Mutating a minibinder against a Rad51-like protein

The target is the DNA recombination and repair protein Rad51-like C-terminal domain-containing protein from rosids.

Target sequence: MTERFFPTKPSSGGGGNHRRDNLTLLSGPITSGKTSLLFQFAINLATASHVVFICHRKRIESNPPFLSQGLDPSSDAFNRIQMKYVDDDEGLRNYFAAFHLHLHLPAAVVIDDFGDYFTQSNSRTLMNSRARDMAMVRTLALCHNAIVHANKKATCELVLSETSSGDSPRSLFIYKRWIPSIFIIKGSV

Starting binder: ETFDTFEELYKKLKKRYDNKISEEELEYLPPALQDIVDALAEFGFDTGDPDDFEEFIREIIENFLA

The predicted pose of the binder on its target:
């Protein structure tokens, strides 16, 4: 199950064209294990490639991901995962606005708890929901365009997670504008 | 502000930093900024306070050029 969470791309034998886009959203409730799934994804890629893992420092320190499936902490894969601590949505936008400056592009950028970057700490209370959605639009557009541009040179994937508070991601229509692959983890409800 | 204004700001900053911008970098940033404007319009959002949006664009360009 877990190793199939990030499925192989559809084969060309499917017959239909779809927008080829290396962006994925993993959405689920707070207890769905999204952080551990993202870290396992990063480690699987890091066996042969450089991966950037973006997260809140405070979040990781208080709830470290569980590495369950026989991973050796001293392996070269851990050395290829670059942890990048970003605490607000402006930091995300700055990273992707400067993405072209990387000498060697990562095979993937992973952003843990992407939706949390647009909480009250980064939004005015007078425009909470609308300002949050506008910041998401600005950030996702920069992310998408940076990744699409990078893929002209080498394969680079973007994988995001977000915590849903209902049956679907908050502002799903915004994610759908740029993210073709959205996986929703249903909890026990 | 209008889309023409955002392009004028970009062109002025590009000219100011022309020795630091490659053709590949010019292929990325203008389409990304236009995508933001297009998406905000598609969702029925205004750009907010025009001065805030212009400052956002300026900050993105300056980070791009740093």
């Amino acid at each position: 199950m877990t190793e199939r969470f990030f499925p192989t791309k559809p084969s060309s034998g499917g017959g239909g064209n779809h927008r080829r886009d290396n962006l994925t959203l993993l959405s689920g409730p707070i207890t769905s294990g999204k952080t551990s799934l993202l870290f396992q994804f990063a480690i699987n890629l890091a066996t042969a490639s450089h991966v950037v893992f973006i997260c809140h420092r405070k979040r990781i320190e208080s709830n470290p991901p569980f590495l369950s499936q026989g991973l050796d902490p001293s392996s070269d894969a851990f050395n290829r995962i670059q942890m990048k601590y970003v605490d607000d949505d402006e930091g995300l936008r700055n990273y992707f606005a400067a993405f072209h400056l990387h000498l060697h592009l990562p095979a993937a950028v992973v952003i843990d708890d992407f939706g949390d970057y647009f909480t009250q700490s980064n939004s005015r209370t007078l425009m909470n929901s609308r300002a949050r959605d506008m910041a998401m639009v600005r950030t996702l557009a920069l992310c998408h365009n940076a990744i699409v541009h990078a893929n002209k040179k080498a394969t680079c994937e973007l994988v995001l997670s977000e915590t849903s508070s209902g049956d679907s991601p908050r502002s799903l229509f915004i994610y759908k504008r740029w993210i073709p692959s959205i996986f929703i983890i249903k909890g026990s409800v | 502000e209008t889309f023409d204004t955002f392009e004028e700001l970009y062109k002025k900053l590009k000219k100011r930093y022309d020795n630091k911008i490659s053709e590949e970098e010019l292929e990325y940033l203008p389409p990304a900024l236009q995508d933001i404007v297009d998406a905000l319009a598609e969702f029925g959002f205004d750009t907010g306070d025009p001065d805030d949006f212009e400052e956002f664009i300026r900050e993105i360009i300056e980070n791009f050029l740093a």

All structures and binding changes here are computed predictions, not laboratory measurements.

1. How does the binder mutant p.Tyr28Trp with p.Asp52Glu bind compared with the starting design? Result: More tightly, by prediction, so it becomes the template, the best design so far. Trp28 gives up tyrosine's hydrogen bond to the target's Phe96 backbone but adds packing against target Leu142. Glu52, longer than aspartate, reaches target Arg138 to form a salt bridge. Either mutation could be responsible.

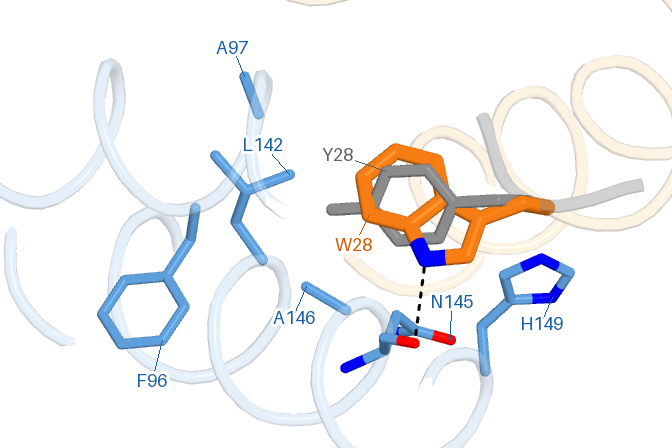
The p.Tyr28Trp site, with the old side chain gray, the new one orange, and target residues including Phe96, Leu142 and His149 blue. Throughout, dashed lines are the polar contacts of just the one model drawn; the text follows the consensus of the predictions, so the two can differ.

2. Would you expect p.Phe43Trp with p.Glu52Gln to loosen the binder's hold? Result: Yes, the predicted hold loosens greatly, and the template stays. The mutant cannot be placed reliably. Tryptophan may overfill Phe43's site among target Val137, Phe173, Ile174 and Arg177, but Glu52's charge disappears too, so the blame is uncertain.

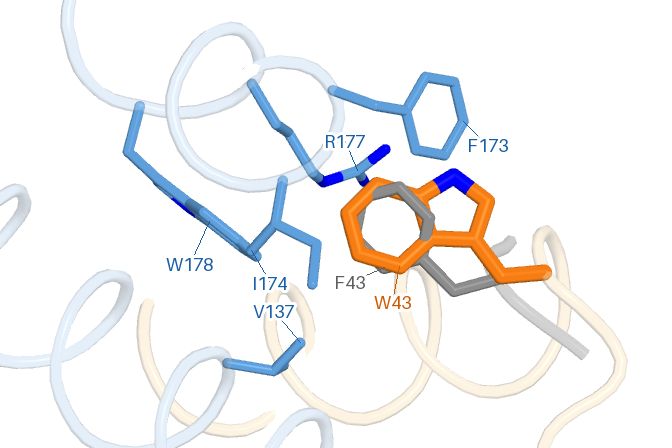
Mutation p.Phe43Trp beside target Val137, Phe173, Ile174, Arg177 and Trp178.

3. If we swap in p.Phe45Ser and p.Phe56Trp, does the binder hold on any differently? Result: Yes, it loses much of its modelled hold, and both are discarded. Phe45 lies against target Arg130, Asp133 and Met134, whereas little serine only grazes the surface. Trp56 keeps contact with target Arg138 but not Arg93. Lost packing at either site could explain the decline.

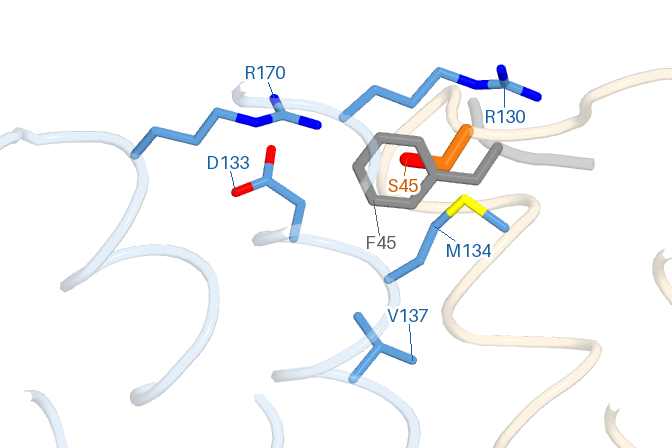
Mutation p.Phe45Ser near target Arg130, Asp133, Met134 and Arg170.

4. Assume p.Gly48Ser and p.Glu52Arg are introduced. Is binding predicted to drop? Result: No, it is predicted to stay about level, and the template stands. Gly48 only brushes target Met134, and neither new residue makes a lasting contact. Glu52's salt bridge to target Arg138 is lost, suggesting that it is dispensable here.

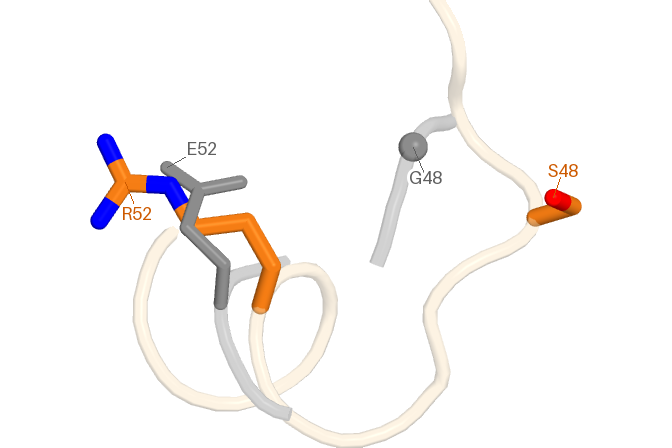
Mutations p.Glu52Arg and p.Gly48Ser, with the old binder laid onto the new pose.

5. Does p.Asn63Leu weaken or strengthen the association? Result: Neither appreciably, by prediction, so it is not adopted. Leucine cannot make asparagine's hydrogen bond to target Asn94, but rests against both that residue and neighbouring Arg93. Extra packing may offset the lost bond.

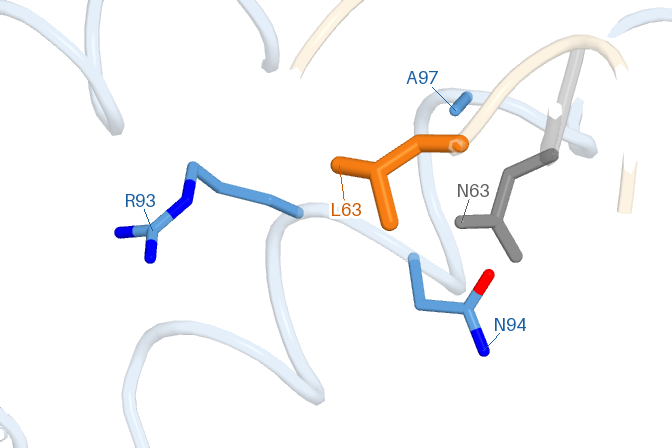
Mutation p.Asn63Leu beside target Arg93, Asn94 and Ala97.

6. Would you keep p.Ala32His or drop it? Result: Drop it; predicted binding suffers badly. Ala32 sits against target Asn145, and the mutant yields no trustworthy complex. A rigid, polar ring may fit poorly in that space.

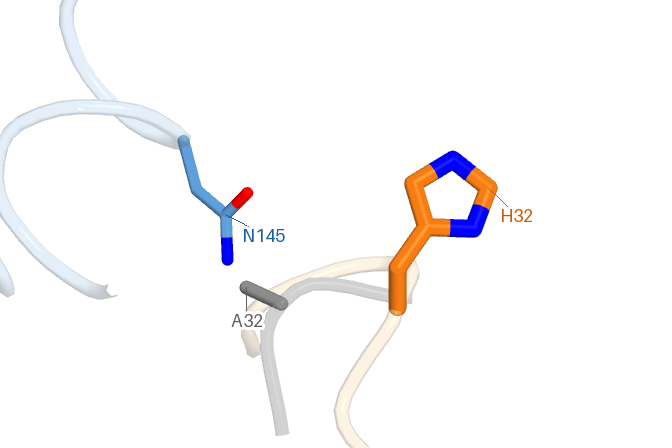
Mutation p.Ala32His beside target Asn145.

7. How does the p.Ala32Leu mutant bind compared with the template? Result: About equally in the prediction, so alanine stays. Leucine touches target Ala141 and Leu142 as well as Asn145, while binder Glu24 loses its salt bridge to target Lys153. There seems to be room for a larger side chain of suitable shape, without net benefit.

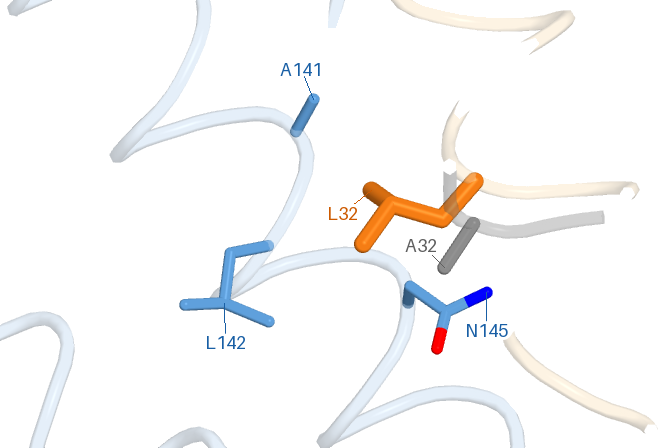
Mutation p.Ala32Leu beside target Ala141, Leu142 and Asn145.

8. Would you expect p.Trp28Gln to loosen the hold? Result: No, the predicted hold tightens, and Gln28 joins the template. Tryptophan covers target Leu142, Asn145, Ala146 and His149. Glutamine keeps the His149 contact and hydrogen-bonds to Asn145, while binder Ile36 gains contact with target Leu142. A slimmer, polar side chain may let the helix settle better.

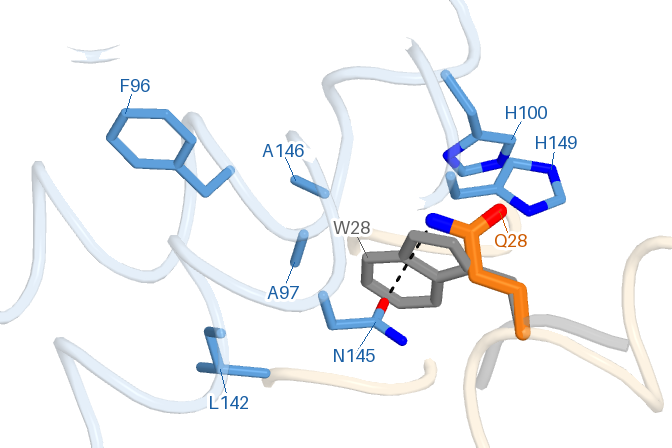
Mutation p.Trp28Gln among target Leu142, Asn145, Ala146 and His149.

9. If we swap in p.Ile36Ala, does the hold change? Result: Yes, the computed hold weakens sharply, so isoleucine stays. Ile36 nestles against target Arg138, Ala141 and Leu142, while alanine scarcely reaches the target. The shorter side chain probably leaves a gap in the nonpolar centre of the interface.

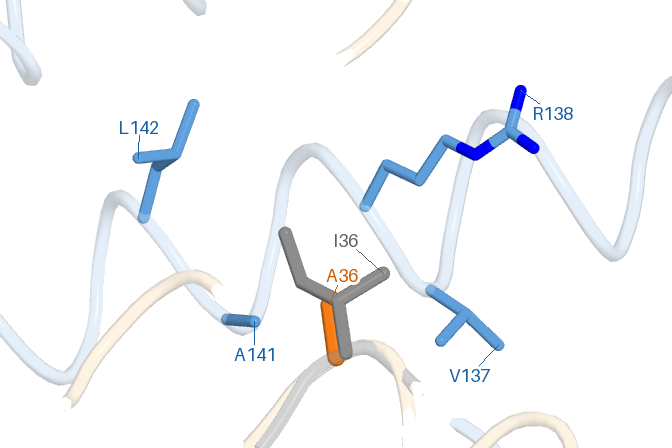
Mutation p.Ile36Ala facing target Val137, Arg138, Ala141 and Leu142.

10. Assume p.Ile60Val is introduced. Is binding predicted to drop? Result: No, it is predicted to rise, and Val60 enters the template. Isoleucine touches target Ala97 and Leu142, whereas valine, one carbon smaller, keeps only Leu142. Binder Gln28 also loses hydrogen bonding to target Asn145. The contacts do not explain this gain.

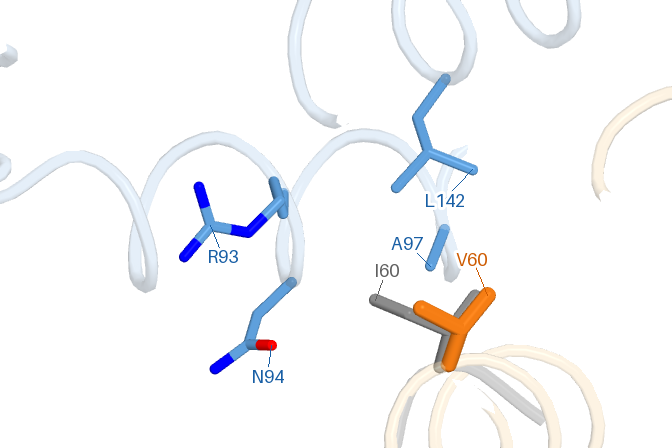
Mutation p.Ile60Val near target Arg93, Asn94, Ala97 and Leu142.

11. Does p.Gln28Tyr, restoring the starting residue, weaken or strengthen the association? Result: It greatly weakens the modelled association, so glutamine stays. Gln28 leans on target His149, and tyrosine adds Asn145 and Ala146. Other contacts appear too, leaving the loss unexplained, although it agrees with glutamine's earlier advantage over an aromatic ring.

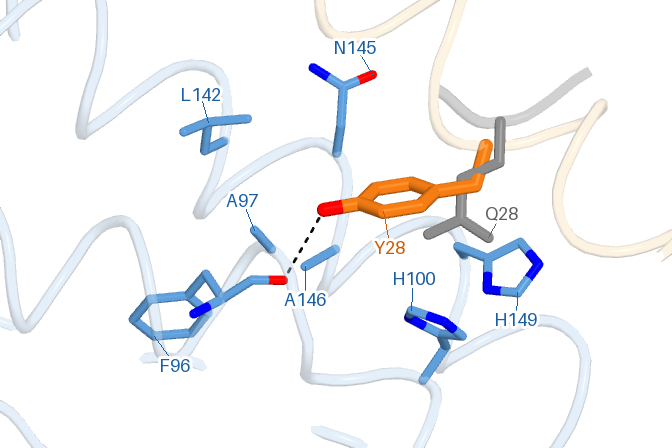
Mutation p.Gln28Tyr among target Asn145, Ala146 and His149.

12. Would you keep p.Asp38Gln or drop it? Result: Drop it; predicted binding falls steeply. Asp38 has no stable contact with the target, yet the mutant finds no dependable binding position. Contacts offer no explanation, though the negative charge might help at a distance near this arginine-rich surface.

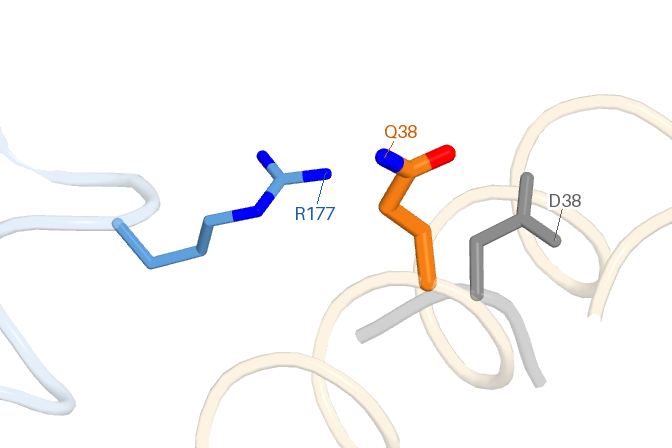
Mutation p.Asp38Gln near target Arg177.

13. How does the mutant p.Phe45Tyr with p.Glu62Arg compare with the template? Result: It is predicted to bind much the same, and neither mutation is retained. Tyr45 keeps the ring's packing against target Arg130 and Asp133, leaves Met134, and hydrogen-bonds to target Asp133 and Arg170. Binder position 62 makes no persistent contact with either charge.

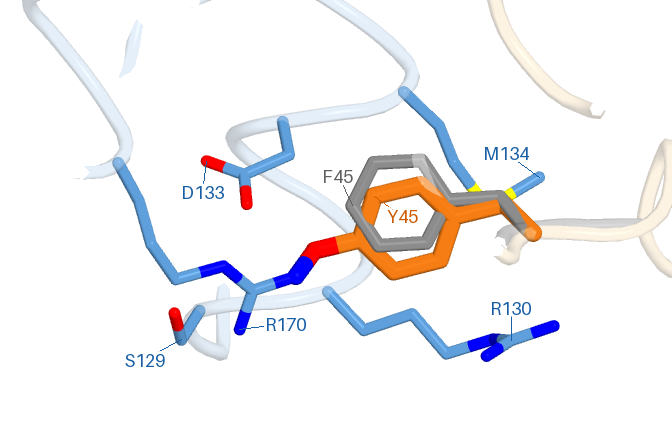
Mutation p.Phe45Tyr beside target Arg130, Asp133, Met134 and Arg170.

14. Would you expect p.Gln28Tyr with p.Phe56Tyr to loosen the hold? Result: Yes, drastically in the prediction, and the template stands. No credible complex emerges. In the template, Gln28 meets target His149, and Phe56 meets target Arg138 and Leu142. Since p.Gln28Tyr is very damaging alone, this says little about p.Phe56Tyr.

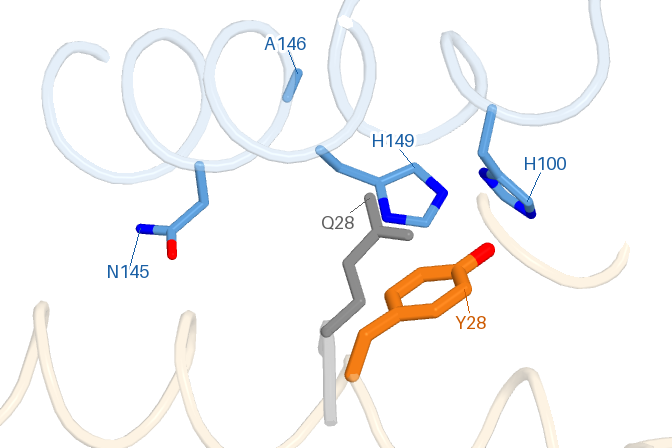
Mutation p.Gln28Tyr near target His100, Asn145, Ala146 and His149.

15. If we swap in p.Leu40Ala and p.Phe45Gln, does the binder hold on differently? Result: Yes, its predicted hold is far weaker, so both are discarded. Leu40 covers target Met134 and Val137, and Phe45 also lies on Met134. The mutant's placement is uncertain, but both mutations plausibly strip nonpolar cover from the same patch.

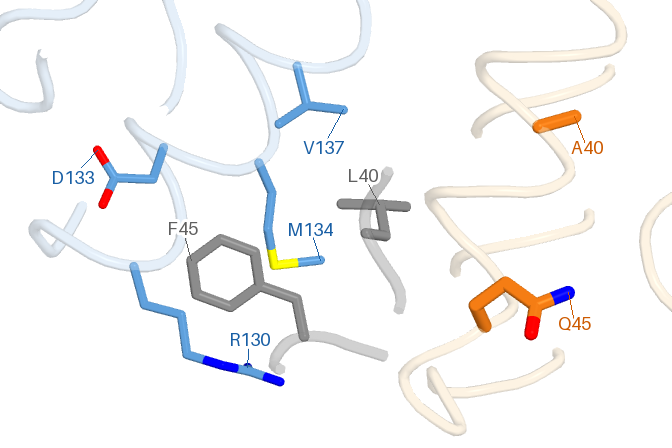
Mutations p.Phe45Gln and p.Leu40Ala, laid onto the earlier design's pose, with target Arg130, Asp133, Met134 and Val137.

16. Assume p.Ala39Tyr and p.Phe43Gln are introduced. Is binding predicted to drop? Result: Yes, it is predicted to drop a long way, and the template stays. Without a reliable complex, the causes are conjecture. Tyrosine may crowd target Trp178, where Ala39 rests, and glutamine may poorly replace Phe43 against target Val137, Phe173 and Ile174.

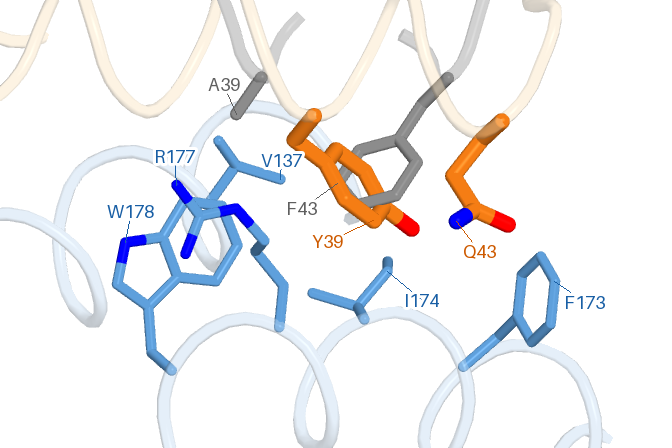
Mutations p.Ala39Tyr and p.Phe43Gln with target Val137, Phe173, Ile174 and Trp178.

17. Does p.Ala32Ile with p.Asn63Leu weaken or strengthen the association? Result: It severely weakens the computed association, so neither is kept. Ile32 adds target Leu142 to alanine's Asn145 contact, and Leu63 again trades a hydrogen bond for packing. Binder Ile36 and Leu40 lose target Leu142 and Met134, respectively. Because p.Asn63Leu is neutral on an earlier template, suspicion falls on isoleucine, which branches closer to the backbone than leucine, but it is not tested alone.

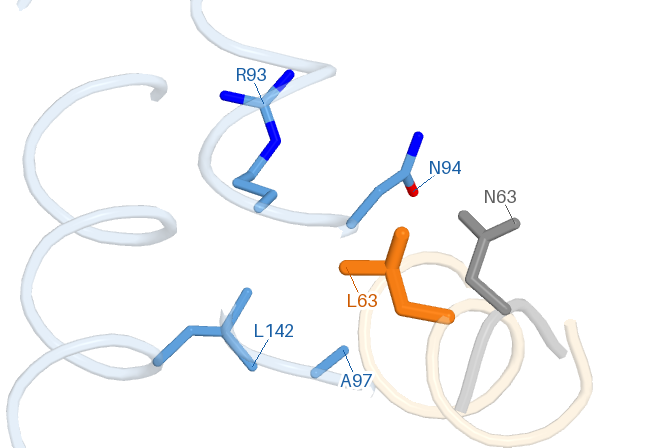
Mutation p.Asn63Leu near target Arg93, Asn94, Ala97 and Leu142, with the old binder laid onto the new pose.

18. Would you keep p.Phe45Tyr alone or drop it? Result: Either way; predicted binding hardly shifts, and the template keeps phenylalanine. Tyrosine still rests on target Arg130 and Asp133, losing Met134 but hydrogen-bonding to Asp133. The exchange appears roughly even.

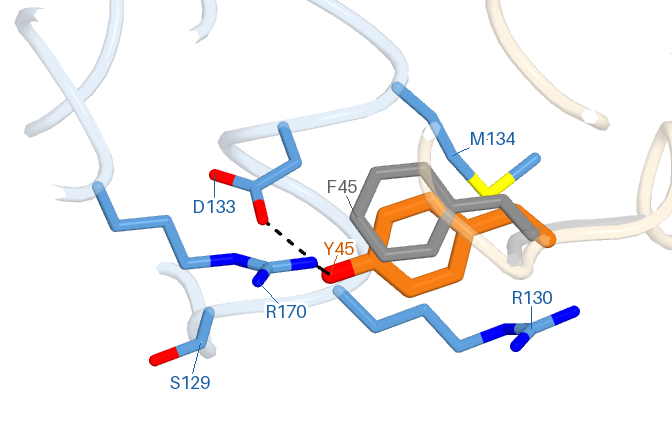
Mutation p.Phe45Tyr with target Arg130, Asp133 and Met134.

The best design carries p.Tyr28Gln, p.Asp52Glu and p.Ile60Val, and is predicted to bind far better than the starting binder, with a confidently modelled interface.

Final binder: ETFDTFEELYKKLKKRYDNKISEEELEQLPPALQDIVDALAEFGFDTGDPDEFEEFIREVIENFLA

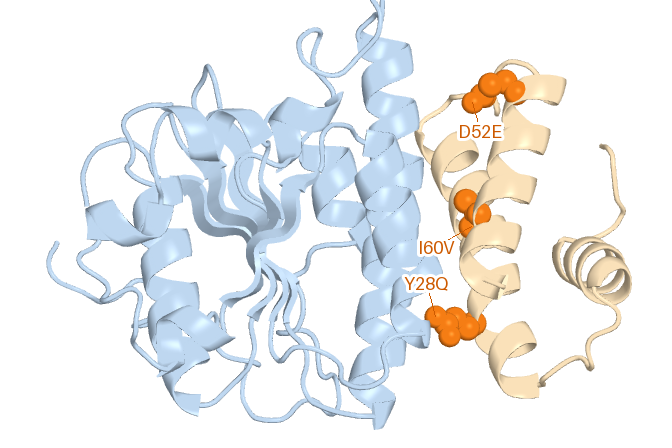
The final complex, with the target pale blue, the binder pale orange, and side chains that differ from the start as orange spheres.

For this target, the predictions favor a nonpolar core: binder Ile36 against target Arg138, Ala141 and Leu142, Leu40 over target Met134 and Val137, Phe43 by target Phe173 and Ile174, and phenylalanine or tyrosine at binder position 45. The need for bulk is shown directly at 36, while the losses at 40, 43 and 45 come from paired mutations. Around this core, binder Asp35, Glu42, Asp46 and Glu52 pair with target arginines, although Glu52 seems dispensable. Binder Asp38 is worth keeping despite its lack of a steady partner.

Elsewhere on the binder, the predictions favor modest size: glutamine over an aromatic ring at 28, valine over isoleucine at 60, and alanine or leucine at 32. They argue against histidine at 32 and against shrinking the core or making it polar. Less certainly, they also disfavor isoleucine at 32, tyrosine at 39 and tryptophan at 43.